Biochemist: Which surface of the target, COMM domain containing 8, does this minibinder cover?

Structural biologist: A mostly helical one, where leucine, isoleucine and valine side chains lie between lysines and serines. The binder lays two helices against it. All structures and binding effects here are predictions from computer models, not measurements.

Biochemist: The target sequence is: MEPEEGTPLWQLQKLPAERGPQLLHKIIDGICGRAYPVYQDYHSVWESEEWIHVLEDVTKFFKAVVGKNLSDEEILQQLNQLNSSHQETIMKCVKSRKDEIKQALLREIVAISSAQLQDFDWQVKVVLQLK

The starting binder is: SEEEKKLRRKRLKKRLKKFKILLKNLIEGRDEQIKKKEKGDPEDAEWKINLYKEAISIFKKRIKAIEQELKNL

Each mutant builds on the running best, initially this design. Take N25Y with F59V. Binder N25 hydrogen-bonds to the target's S113 backbone and Q116, while F59 rests on target V110. Is this predicted to be a better binder?

Structural biologist: No, a worse one. Y25 lies against target S113, Q116 and L117 without either hydrogen bond, and V59 meets V127 instead of V110. Binder F19 and R62 pick up target V127 and V126, respectively. Lost hydrogen bonds or the missing aromatic ring could be responsible; the pair can't separate them.

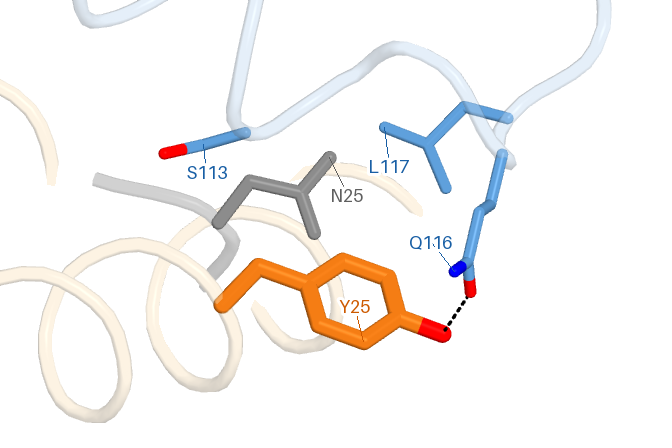
N25Y beside target S113, Q116 and L117, with the old side chain gray, the new one orange and target residues blue. Here and below, any dashes link polar atoms that lie close in one sampled model; the text goes by what most predictions agree on, which may be fewer bonds.

Biochemist: Binder N50 only grazes target G67. How does N50Q affect predicted binding?

Structural biologist: It doesn't, really. Q50 still just grazes G67, though binder E54 stops leaning on target L106. A longer amide seems to find nothing more at this edge.

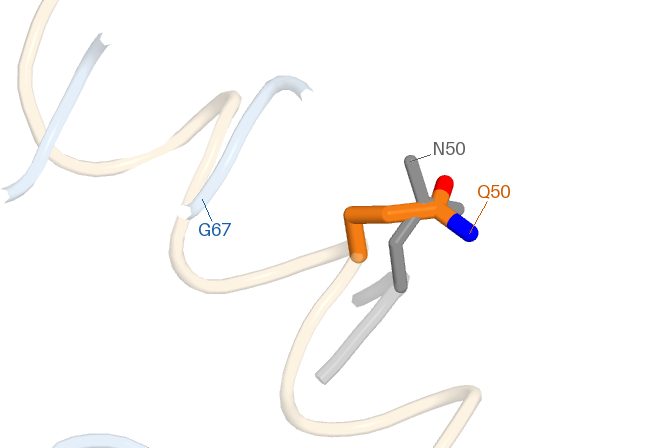
N50Q near target G67.

Biochemist: Binder L22 sits against target S113, and Y52 against I109. With L22Y and Y52W, is modelled binding stronger or weaker?

Structural biologist: Weaker. Y22 moves to target S114, and W52 stays on I109. Both side chains grow without gaining extra partners, so the bulk may fit poorly, though I can't say at which position.

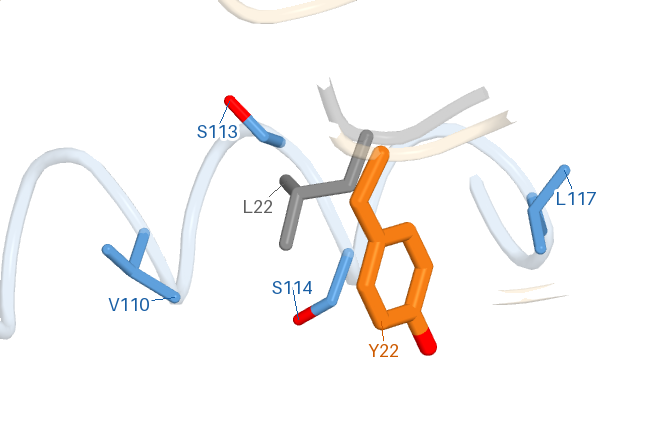
L22Y among target V110, S113, S114 and L117.

Biochemist: Binder K36 has no lasting contact with the target. Should I expect a better binder from K36I?

Structural biologist: No, an equivalent one. I36 makes no lasting contact either, which is probably why exchanging a charge for a hydrophobic group matters so little.

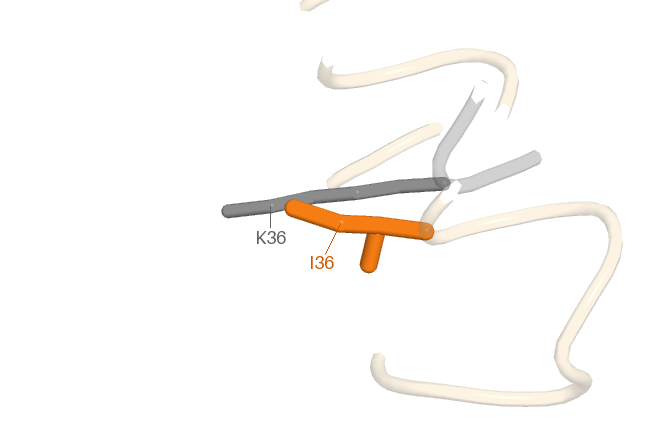
K36I, with no target residue close enough to draw.

Biochemist: What do L26H and F59W do to predicted binding? Binder L26 touches target S113, and F59 touches V110.

Structural biologist: They hurt it, and the binder shifts position. H26 only brushes target V110, S113 and Q123, while W59 lies on V126 and V127. Binder I21, L22 and L51 lose target L117, S113 and K102, respectively. New contacts, including a salt bridge from binder E46 to target K68, apparently don't compensate. The polar histidine, the larger ring or both may unsettle the fit.

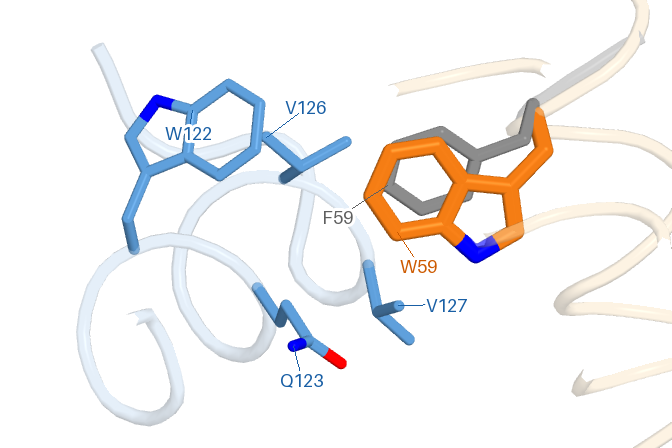
F59W with target W122, Q123, V126 and V127, the old binder overlaid on the new pose.

Biochemist: Now L22V with N25L. Both original residues touch target S113, and N25 makes those two hydrogen bonds. Stronger or weaker in the model?

Structural biologist: Weaker. V22 hardly reaches target S114, and binder L26 comes off S113. L25 still touches S113, but a leucine side chain cannot hydrogen-bond. That is a plausible cost, although the substitutions come together.

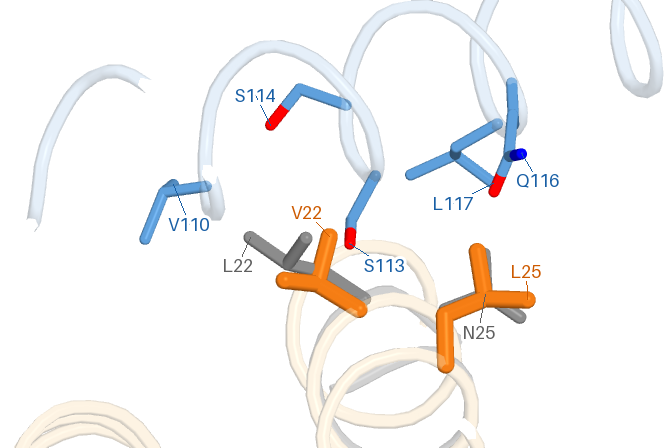
N25L and L22V near target V110, S113, S114, Q116 and L117.

Biochemist: Binder Y52 rests on target I109. Would Y52N give me a better binder, by prediction?

Structural biologist: No, a comparable one. N52 still touches I109. Binder K48 joins it there and L51 reaches target G67, while E54 loses L106. The ring appears dispensable, perhaps because neighbors help cover I109. We still have the starting design as the running best.

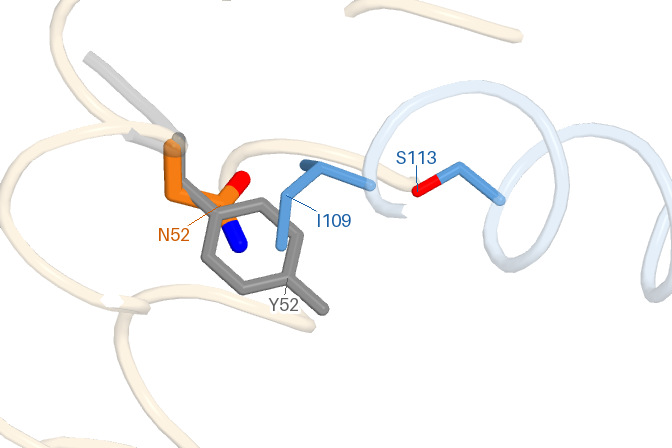
Y52N beside target I109 and S113.

Biochemist: Consider L22V with W47M. Binder L22 touches target S113, and W47 spreads across K63, A64, G67, K68 and L105. How is computed binding affected?

Structural biologist: Positively, so this becomes the running best. V22 settles on target S114, and M47 keeps K63, G67 and K68. Binder E54 takes over from L51 in lying against target K102, and leaves L106. Flexible methionine may suit the shallow surface by the glycine and lysine stems better than a rigid indole. But neither substitution is tested alone, and the contacts don't clearly explain the gain.

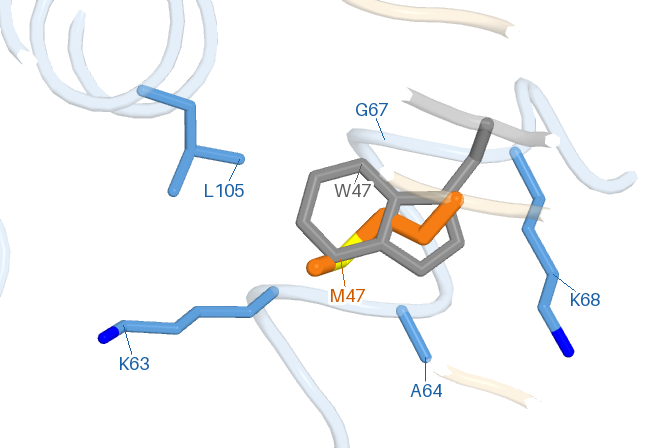
W47M against target K63, A64, G67, K68 and L105.

Biochemist: On that new background, try N25Y with R62N. Binder N25 now hydrogen-bonds only to the target's S113 backbone, and R62 has no stable partner. Is binding predicted to be stronger or weaker?

Structural biologist: Neither; about equal. Y25 touches S113 without the hydrogen bond, and N62 skims target V127. So that bond doesn't look essential here, and we shouldn't assume N25Y alone explains the earlier loss with F59V.

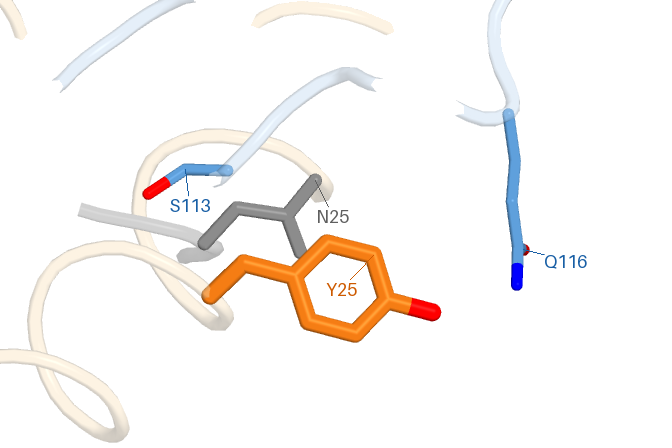
N25Y next to target S113 and Q116.

Biochemist: Would you expect M47K with R62Y to improve on the running best? Binder M47 covers target K63, G67 and K68; R62 has no stable partner.

Structural biologist: No, it is predicted to bind worse. K47 retains only G67, and Y62 finds no steady contact. I suspect the lysine, which puts positive charge near two target lysines, though it isn't tested separately.

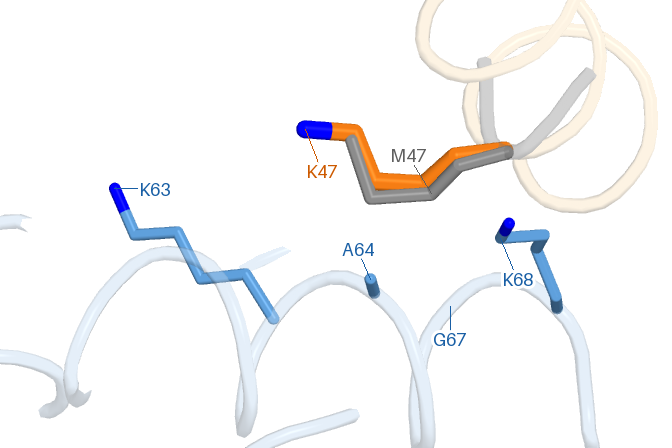
M47K near target K63, A64, G67 and K68.

Biochemist: Binder E43 lightly touches target K68, and L51 nestles against L105, L106 and I109. How do E43R and L51Q affect predicted binding?

Structural biologist: Very negatively. The model no longer places the binder with confidence, so I can't describe new contacts. Glutamine would bring a polar amide to a hydrophobic patch, and arginine a positive charge near K68. Losing the leucine seems the likelier cause, but both may contribute.

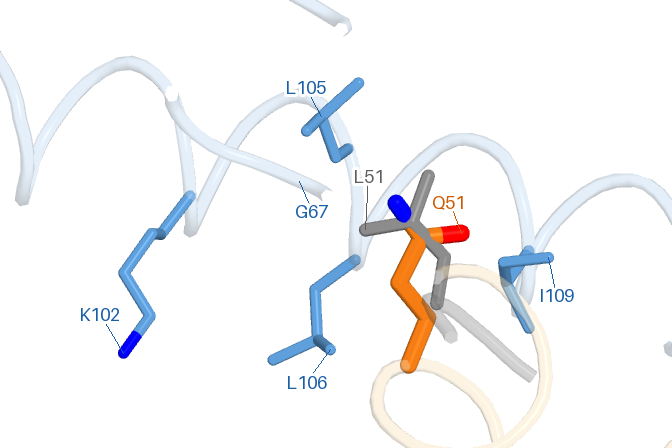
L51Q with target G67, K102, L105, L106 and I109.

Biochemist: And E43D alone, at that light contact with target K68? Stronger or weaker, as modelled?

Structural biologist: Much the same. D43 keeps the negative charge and the glancing contact, so side-chain length seems unimportant. That leaves open what reversing the charge alone would do.

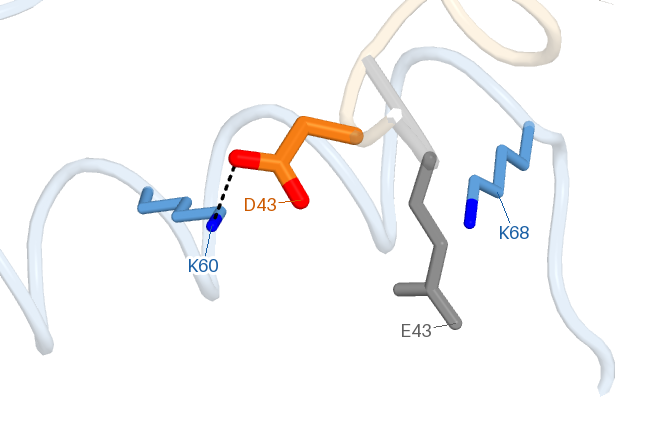
E43D near target K60 and K68.

Biochemist: Binder K18 just brushes target L117. Does K18D make a better binder in the predictions?

Structural biologist: Yes, and it becomes the running best. D18 lies against target L117 and F120, and neighboring binder F19 gains F120, Q123 and V127. A short acid in this lysine-rich helix may let it sit closer to the target. D18 shows no salt bridge, so improved packing is the more evident explanation.

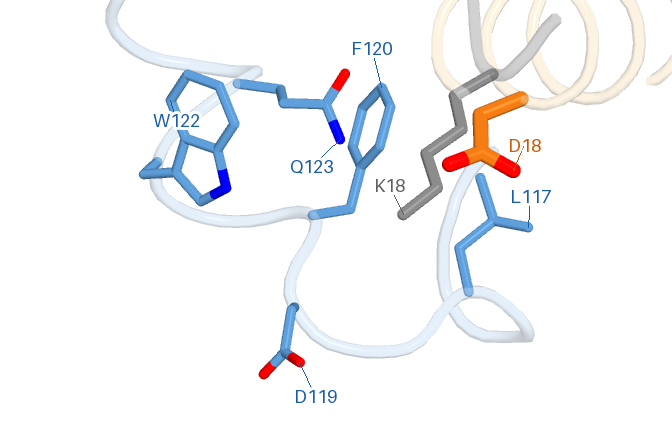
K18D among target L117, D119, F120, W122 and Q123.

Biochemist: In this design, binder R62 touches target V127 and hydrogen-bonds to its backbone. What is the computed effect of R62E on binding?

Structural biologist: Hardly any. E62 has no lasting contact, so the arginine's interactions seem to add little, perhaps because water competes for an exposed hydrogen bond. We keep R62.

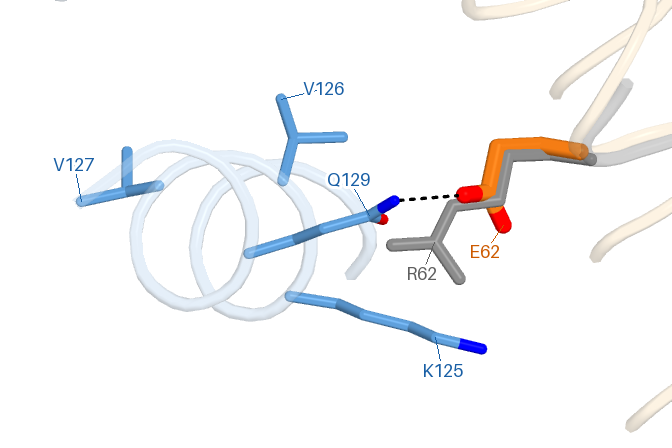
R62E near target K125, V126, V127 and Q129.

Biochemist: Binder K48 has no steady partner in the running best. With K48L, is predicted binding stronger or weaker?

Structural biologist: Neither, really. L48 only skims target I109, probably burying too little surface to matter.

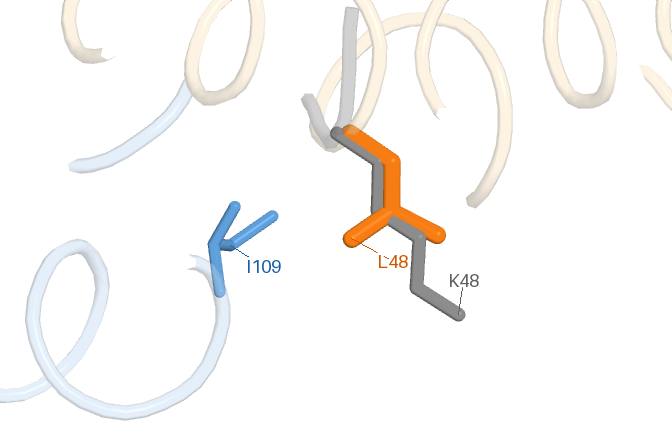
K48L beside target I109.

Biochemist: Binder Q68 makes no persistent contact. Would ordering Q68E be expected to give me a better binder?

Structural biologist: No, an equivalent one. E68 also stays clear of the target, presumably leaving its charge in solvent.

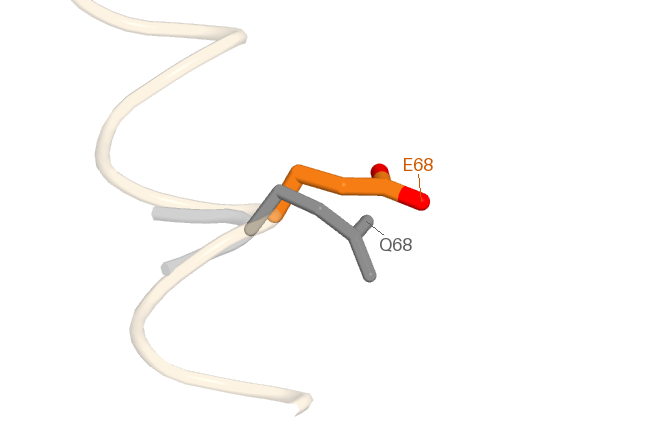
Q68E, with no target residue near enough to show.

Biochemist: Which design comes out best overall?

Structural biologist: The one carrying K18D, L22V and W47M. It is predicted to bind far better than the start, with a confidently modelled interface.

Its sequence is: SEEEKKLRRKRLKKRLKDFKIVLKNLIEGRDEQIKKKEKGDPEDAEMKINLYKEAISIFKKRIKAIEQELKNL

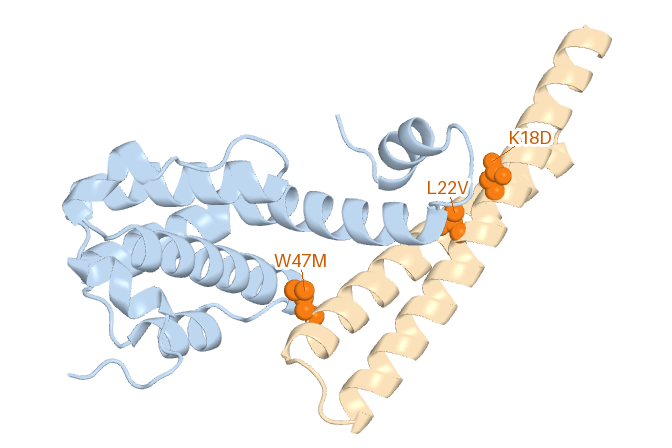
The final complex, with the target pale blue, the binder pale orange and side chains that differ from the start as orange spheres.

Biochemist: So what does this target want from a binder?

Structural biologist: The predictions favor hydrophobic packing from both helices. On the second, keep leucine at binder 51 for target L105, L106 and I109, and phenylalanine at 59 for V110, F120 and V127. Methionine at 47 suits the target's K63, G67 and K68 surface. Binder E54 adds a salt bridge to target K102 and a hydrogen bond to N69, and I58 covers V127 and L128, though neither is varied.

On the first helix, the predictions favor aspartate over lysine at 18, with binder F19, I21 and V22 gathered around target L117 and F120. Binder N25 and L26 cover target S113, although tyrosine can be tolerated at 25.

Avoid a polar residue at binder 51, positive charge at 43 or 47, and be wary of bulky rings at 22 or of replacing L26 or F59. Those warnings all come from paired substitutions, so individual blame is uncertain. The single substitutions at binder 36, 48, 50, 52, 62 and 68 leave predicted binding about the same.